Q: The target is a glutathione peroxidase from Agaricomycetes: MQSSSASSSYTTHYQLRLMAVKDLAESTINDNTIAFFSKSWCPYCKAAKALFKEKYPDTQIKIVELDETEGGDDLQSYLADKTGQRSVPNVFINKKHVGGNDKIQALQKQGELIKLINPKA

The starting binder is a nanobody, numbered sequentially along its chain: QVQLQESGGGLVQAGGSLRLSCAASGITSDIYVLAWYRQTPGKQRERIAIIFVDGSTKYVDSVKGRFTISRDDAKNTMYLQMNSLIPEDTAVYYCNLDELLDGEVYDFWGRGTQVTVSS

In silico complex, binder last:
Amino acid sequence: MQSSSASSSYTTHYQLRLMAVKDLAESTINDNTIAFFSKSWCPYCKAAKALFKEKYPDTQIKIVELDETEGGDDLQSYLADKTGQRSVPNVFINKKHVGGNDKIQALQKQGELIKLINPKA
Amino acid sequence: QVQLQESGGGLVQAGGSLRLSCAASGITSDIYVLAWYRQTPGKQRERIAIIFVDGSTKYVDSVKGRFTISRDDAKNTMYLQMNSLIPEDTAVYYCNLDELLDGEVYDFWGRGTQVTVSS
Repeated sequence: MQSSSASSSYTTHYQLRLMAVKDLAESTINDNTIAFFSKSWCPYCKAAKALFKEKYPDTQIKIVELDETEGGDDLQSYLADKTGQRSVPNVFINKKHVGGNDKIQALQKQGELIKLINPKA
Repeated sequence: QVQLQESGGGLVQAGGSLRLSCAASGITSDIYVLAWYRQTPGKQRERIAIIFVDGSTKYVDSVKGRFTISRDDAKNTMYLQMNSLIPEDTAVYYCNLDELLDGEVYDFWGRGTQVTVSS
């Protein structure tokens, strides 16, 4: 009984939740120099955050803690569909998908991370 | 592939208690984090409790003092003891495992178990 009758109402609520997830993801990416999708306890997330705090302390960063955000799992799915990466940390710089901690650390070591953050530099 | 199965849900009167279990199989890393999430119809899923490898825990305010998360690594099982239940605790409860492997965190989810608290 509930499966067929509830499907249209459930679909509407599901679509509204997906719109909210998309809006949060896109506003975070578009409105901030660094968009950082994270889990609050994750050591790889903590390492990348520490790098940004030490080397780029004046750069605007927005951190979304997926484990503490309602619908964070749907947001992870949205990011995976958008980028091919479900794992955290999941980092965007100036609207471009960069990747996780190993990518961020490598770019810093190569002197390339500053170029993504400040393309006029 | 990690598989998670919740059990122990059901109907309970307000003020009552339930214990949820989550059995895990296929874990390939020694380092993983376990959590309980819940979801009410029309709302997004929220984390309510998390337990780390060292046994430390965190809870959302709405369940602090009433719910206790625990883990038995020998059995690959996580538990949620739910006391002093109120109708607002009515939800589908999901087991979550985050596996730390090769410099990345991979999340796994159970199918959920319904908890219904009647007044």

A: All structures and binding outcomes here are computed, and none has been checked by experiment.

Q: What does V33T+V105I+D107S do to the starting design?

A: Computed binding goes down sharply, and the model cannot place the binder reliably. Originally, V33 in CDR1 rests on target W41, while in CDR3, V105 sits against target W41, C42 and V88, and D107 forms a salt bridge with target R86. Serine cannot supply that charge, though any of the substitutions could be responsible.

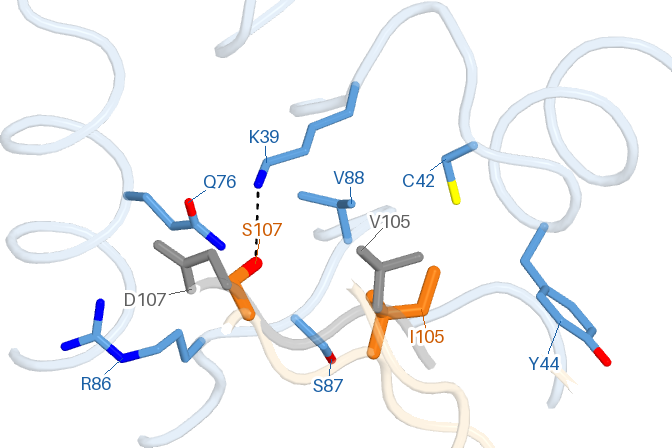
V105I and D107S near target C42, R86 and V88, with old side chains gray, new ones orange and target residues blue. Dashes in these pictures mark polar contacts in a single prediction; the description keeps to bonds found in a majority of the models.

Q: What about D98Y+G103V+E104D, all in CDR3?

A: This candidate is far less likely to bind, by the model, and has no dependable pose. Tyrosine gives up D98's salt bridge to target K39, valine adds bulk near target Y44, and aspartate may be too short for E104's hydrogen bond to target S87.

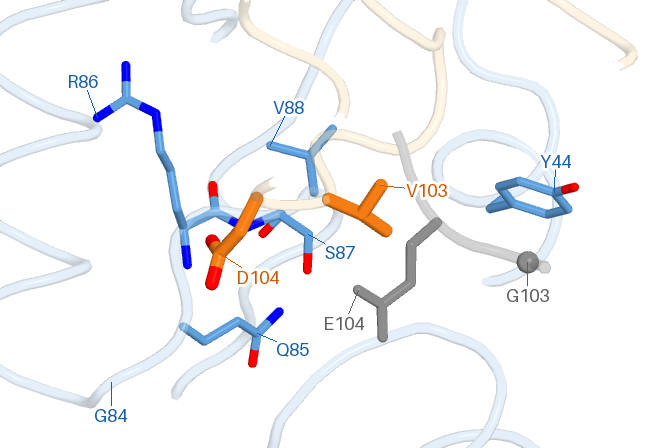
E104D and G103V, overlaid on the earlier pose, near target Y44 and S87.

Q: And K58N+D107Q?

A: Computed binding drops steeply, leaving the pose uncertain. K58 in CDR2 has no consistent target contact, so suspicion falls on glutamine 107, which lacks the charge to pair with target R86.

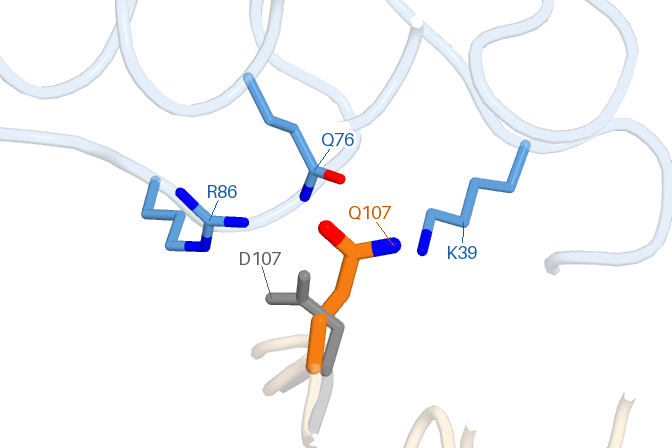
D107Q, overlaid on the earlier pose, near target K39, Q76 and R86.

Q: How does E104S+V105H fare?

A: By the model, it is much less likely to bind. No clear pose emerges. Serine may not reach target S87 as E104 does, and histidine puts a polar ring where valine meets the largely nonpolar target W41, C42 and V88.

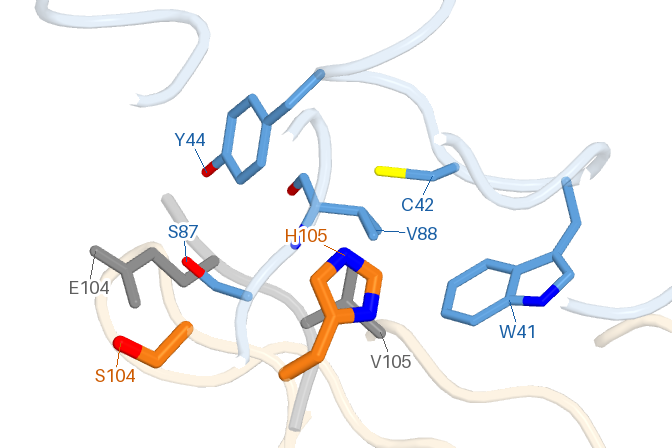
V105H and E104S near target W41, C42, S87 and V88.

Q: What happens with D98N+E104N?

A: Computed binding goes up, and this becomes the running best. N98 stays against target W41 and hydrogen-bonds to target K39 in place of the salt bridge. N104 leaves target S87 to hydrogen-bond with target D102 and the backbone of target N101. A neutral amide plausibly suits that acidic neighbor better than glutamate would, although the pair shares the credit. Elsewhere, binder D107 gains a hydrogen bond to target Q76, and binder E46 no longer lies near the like-charged target E70.

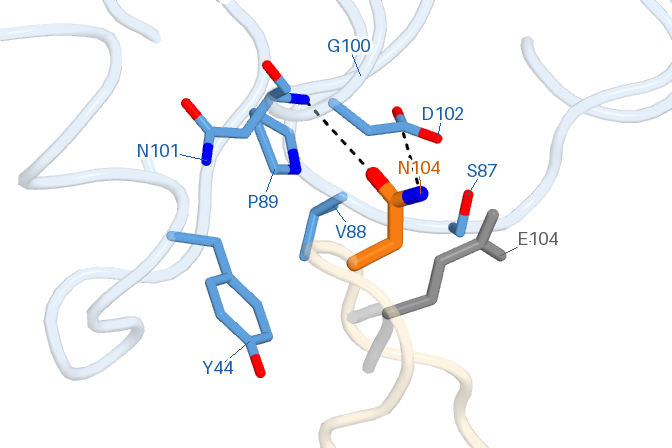
E104N near target S87, N101 and D102.

Q: Building on that, what does N98Y+D102R give?

A: A large fall in computed binding, with no trustworthy pose. Tyrosine may be too bulky for N98's place between target K39 and W41. Binder D102 only grazes target Y44 and D102, so arginine's effect is hard to judge.

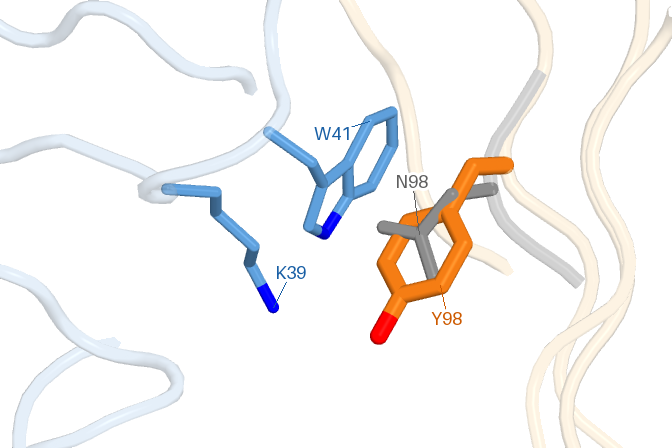
N98Y near target K39 and W41.

Q: And V33T+L101I+D102S?

A: It is far less likely to bind, by the model. The contacts do not explain why: T33 still rests on target W41, and binder positions 101 and 102 still just brush the target.

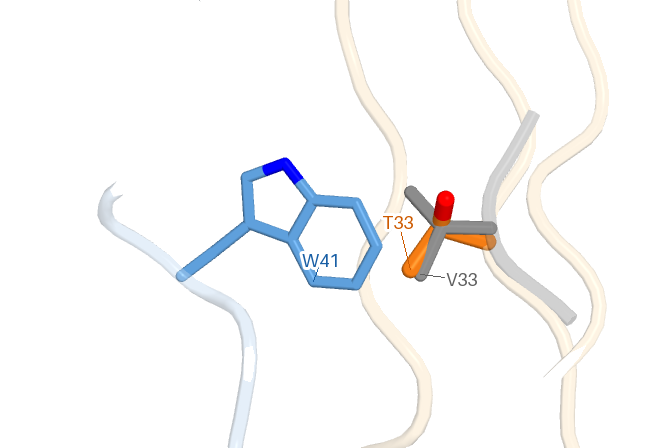
V33T beside target W41.

Q: What about V33P+L101D+G103L?

A: Computed binding goes down heavily, and the placement becomes unreliable. Proline constrains the backbone where V33 meets target W41, and aspartate brings charge near target Y44. Binder G103 skims target Y44, P89, N101 and D102, where leucine may not fit.

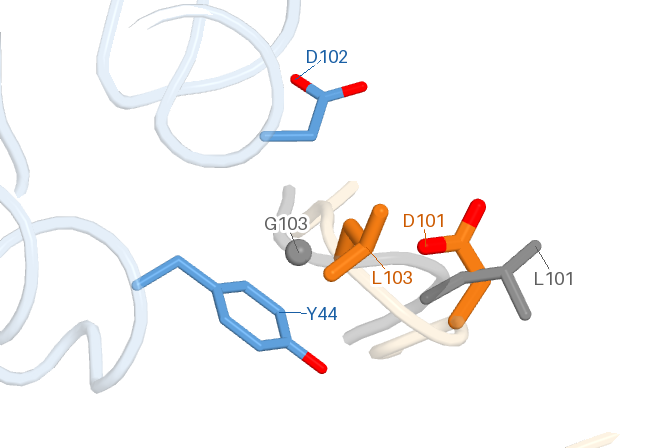
G103L and L101D near target Y44 and D102.

Q: How does I50V+V105E compare with the running best?

A: The model rates it much less likely to bind and finds no convincing pose. Valine shortens a CDR2 side chain lying against target W41. Glutamate probably buries a charge where V105 nestles against target W41, C42 and V88 and makes a backbone hydrogen bond with the last of these.

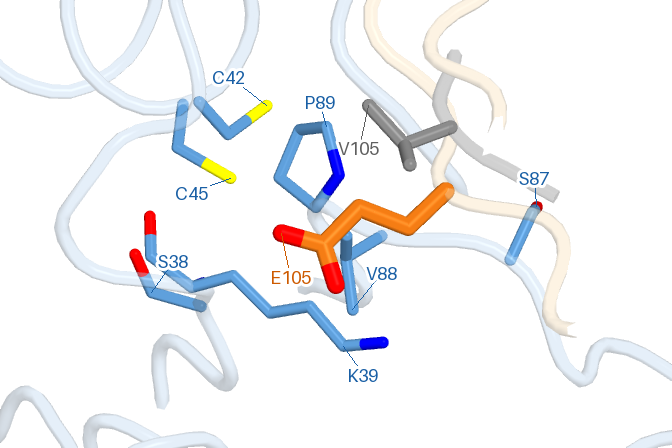
V105E, overlaid on the earlier pose, near target C42, S87 and V88.

Q: What comes of N98S+D102E+V105L?

A: Computed binding falls a long way, without a settled pose. Serine may fall short of target K39, and binder position 102 keeps its charge at the interface's edge. Leucine, like isoleucine earlier, keeps position 105 nonpolar but enlarges it, hinting that size matters beside target C42.

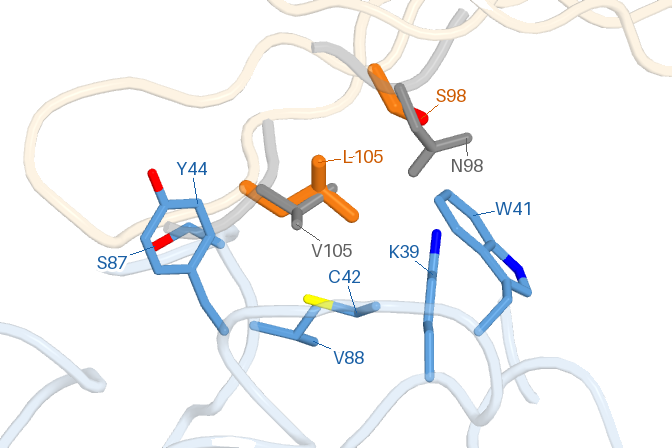
V105L and N98S near target K39, W41, C42 and V88.

Q: And L100D+N104Q?

A: Binding is much less likely, by the model, and the pose is in doubt. L100 covers target W41, P43 and Y44, a ring-rich surface that offers aspartate little. Glutamine keeps N104's amide, but its extra length may misalign the hydrogen bonds to target N101 and D102.

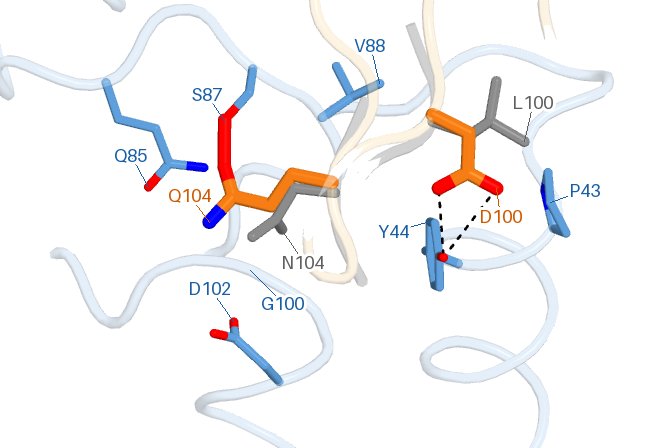
N104Q and L100D near target P43, Y44 and D102.

Q: What does L100D+L101D+D107A do?

A: It sends computed binding far down, with no reliable placement. Acids replace the leucines near target Y44, while alanine can make neither D107's salt bridge to target R86 nor its hydrogen bond to target Q76.

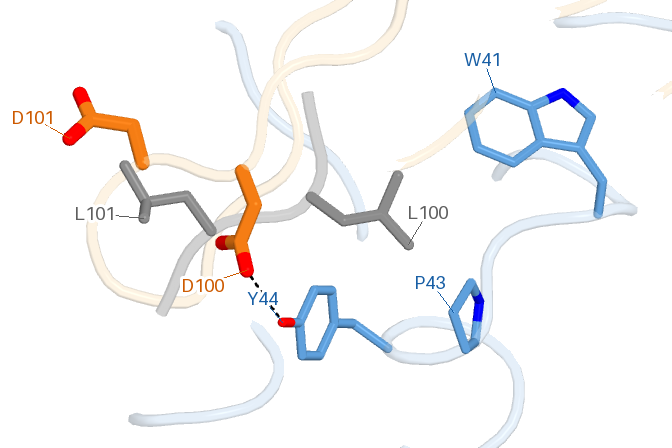
L100D and L101D near target W41, P43 and Y44.

Q: How about N98T+G103I+D107N?

A: This one is far less likely to bind, by the model, and its pose is unresolved. Threonine removes the amide that meets target K39, and isoleucine may crowd glycine's spot near target Y44. Asparagine keeps D107's shape but loses the charge facing target R86.

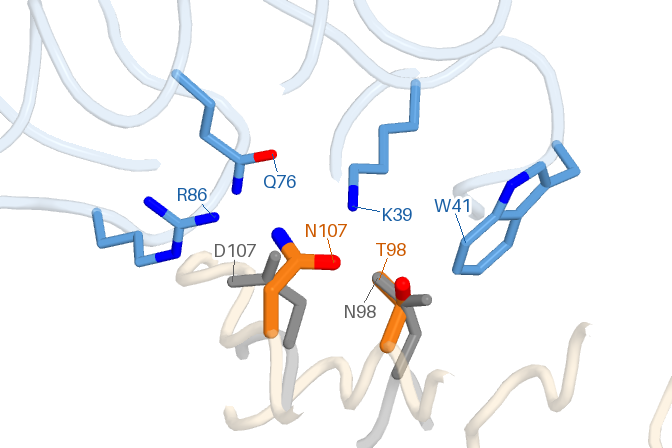
D107N and N98T, overlaid on the earlier pose, near target K39, W41 and R86.

Q: And I50V+D107V?

A: Computed binding declines sharply, and no firm pose is found. The first valine offers less surface to target W41. The second is nonpolar, a poor partner for target Q76 and R86.

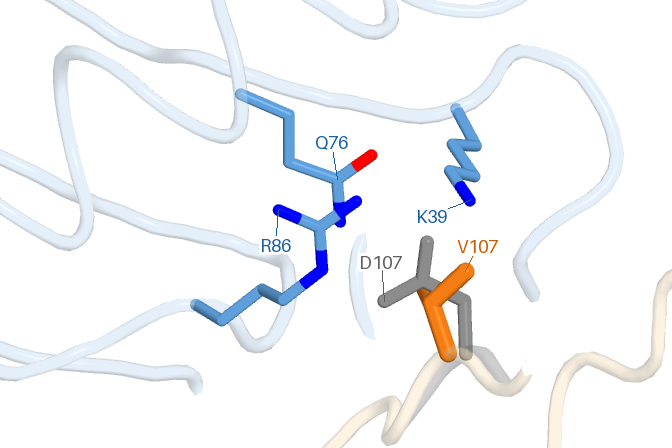
D107V, overlaid on the earlier pose, near target K39, Q76 and R86.

Q: What is the outcome for N104Y+D107N?

A: The model makes it much less likely to bind and cannot settle its position. Tyrosine's ring is unlikely to reproduce N104's hydrogen bonds to target N101 and D102, and N107 again forfeits the salt bridge to target R86.

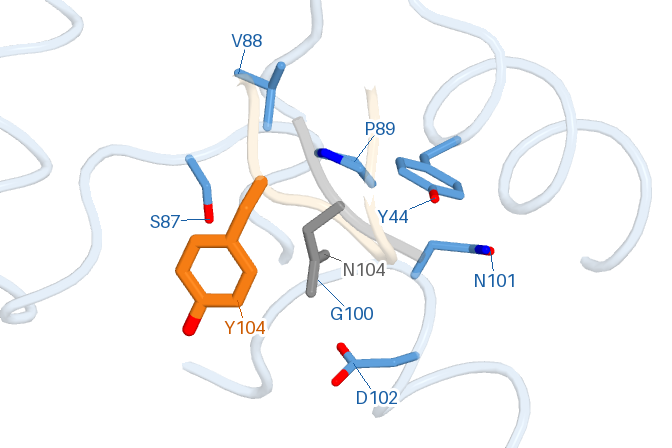
N104Y near target Y44, N101 and D102.

Q: What about F52M+D107E?

A: Computed binding goes down by a wide margin. In CDR2, M52 loses phenylalanine's contact with target W41. E107 stays acidic but pairs with target K39, abandoning target R86 and Q76. Binder R47 and K58 gain salt bridges to target E68, yet N98 and N104 lose their hydrogen bonds to target K39 and D102, and L100 leaves target W41. The interface appears to shift, so charge alone may not suffice at 107.

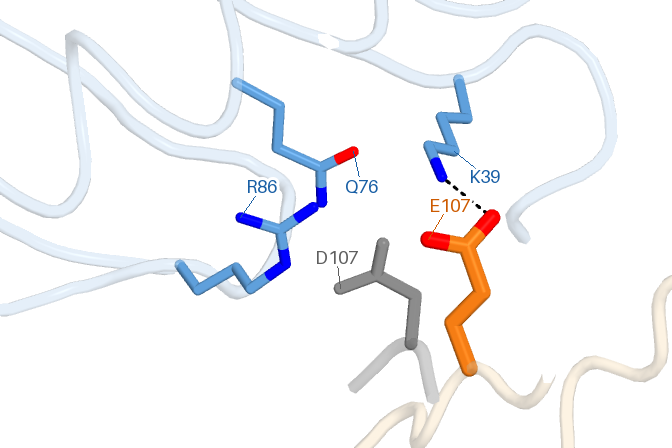
D107E near target K39, Q76 and R86.

Q: How does L100F+L101T+Y106L fare?

A: It is more likely to bind, by the model, and takes over as the running best. F100 covers the same target W41, P43 and Y44 as leucine, and its ring may match them better. T101 loses leucine's faint touch on target Y44. L106 lies against target R86 and S87, where tyrosine met only S87. Binder D107 packs less against target R86 but keeps that salt bridge and adds one to target K39. No substitution can be credited alone.

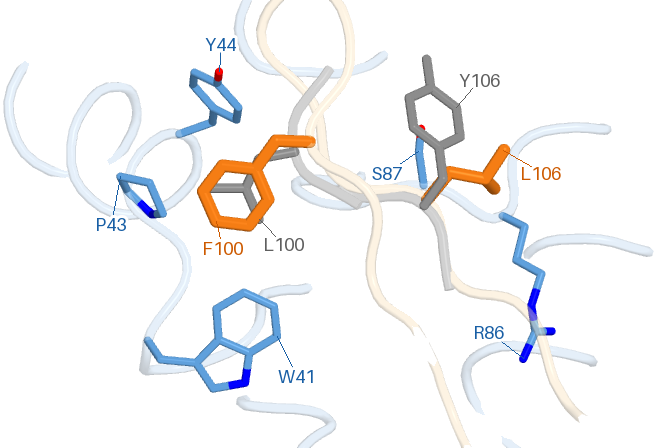
L100F and Y106L near target W41, P43, Y44, R86 and S87.

Q: From there, what does D102N+G103D+D107T do?

A: Computed binding plunges, and the pose becomes uncertain. Threonine cannot sustain D107's salt bridges to target K39 and R86. Aspartate at 103 may be repelled by target D102, while binder position 102 has little contact to lose.

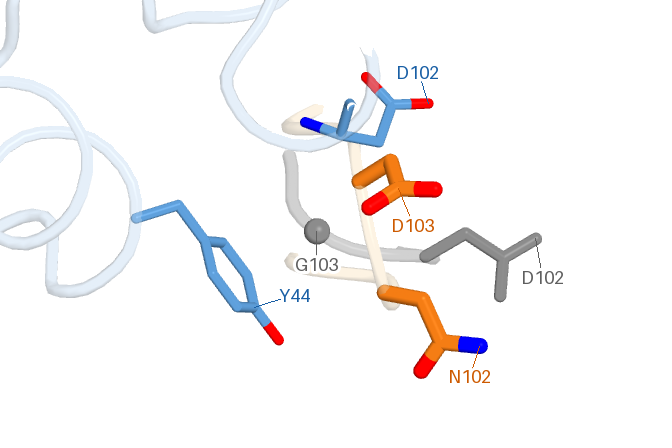
G103D and D102N, overlaid on the earlier pose, near target Y44 and D102.

Q: And I31K+D102L?

A: Computed binding rises, making this the running best. Position 31 in CDR1 has no lasting target contact before or after, and binder L102 only grazes target D102, as aspartate did. Binder T101 gains a backbone hydrogen bond to target Y44, while V105 loses its packing against target V88. Removing an acid near an acid might help, but earlier candidates that did so lost, and the contacts leave the gain largely unexplained.

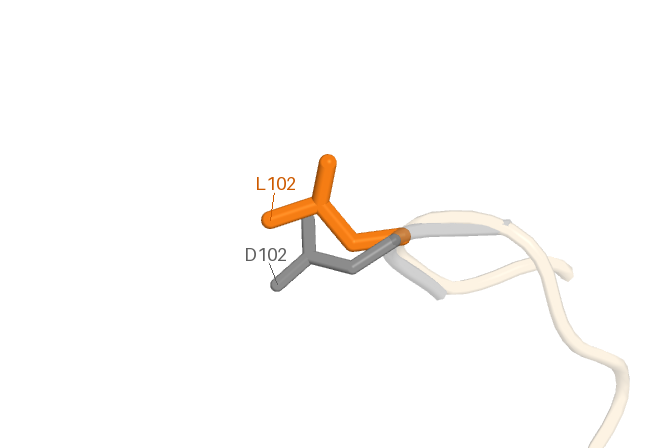
D102L, with no target residue close enough to be drawn.

Q: Which design is best overall?

A: The one carrying I31K+D98N+L100F+L101T+D102L+E104N+Y106L. By the model, it is far more likely to bind than the start, and its interface is confidently predicted.

Its sequence is: QVQLQESGGGLVQAGGSLRLSCAASGITSDKYVLAWYRQTPGKQRERIAIIFVDGSTKYVDSVKGRFTISRDDAKNTMYLQMNSLIPEDTAVYYCNLNEFTLGNVLDFWGRGTQVTVSS

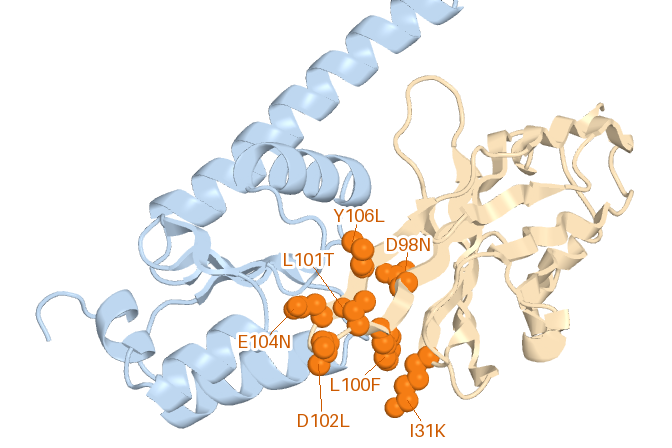
The final complex, target pale blue and binder pale orange, with side chains that differ from the start as orange spheres.

Q: What does this target want from a binder?

A: The predictions favor a nonpolar cradle for target W41, built from binder V33, I50, F52, F100 and V105, with F100 extending over target P43 and Y44 and L106 against target R86 and S87. Around it, they favor short amides at 98 and 104, hydrogen-bonding to target K39 and to target N101 and D102, and aspartate at 107 for target K39, Q76 and R86. In the framework, binder R45 and R47 form salt bridges with target D73 and D67, and binder Q44 hydrogen-bonds to target R17.

Since substitutions always came in groups, individual preferences are inferences. With that caution, the predictions favor avoiding acids at 100 and 105, larger side chains at 105, anything but glycine at 103, trimming the cradle around target W41, and any replacement of binder D107, even glutamate.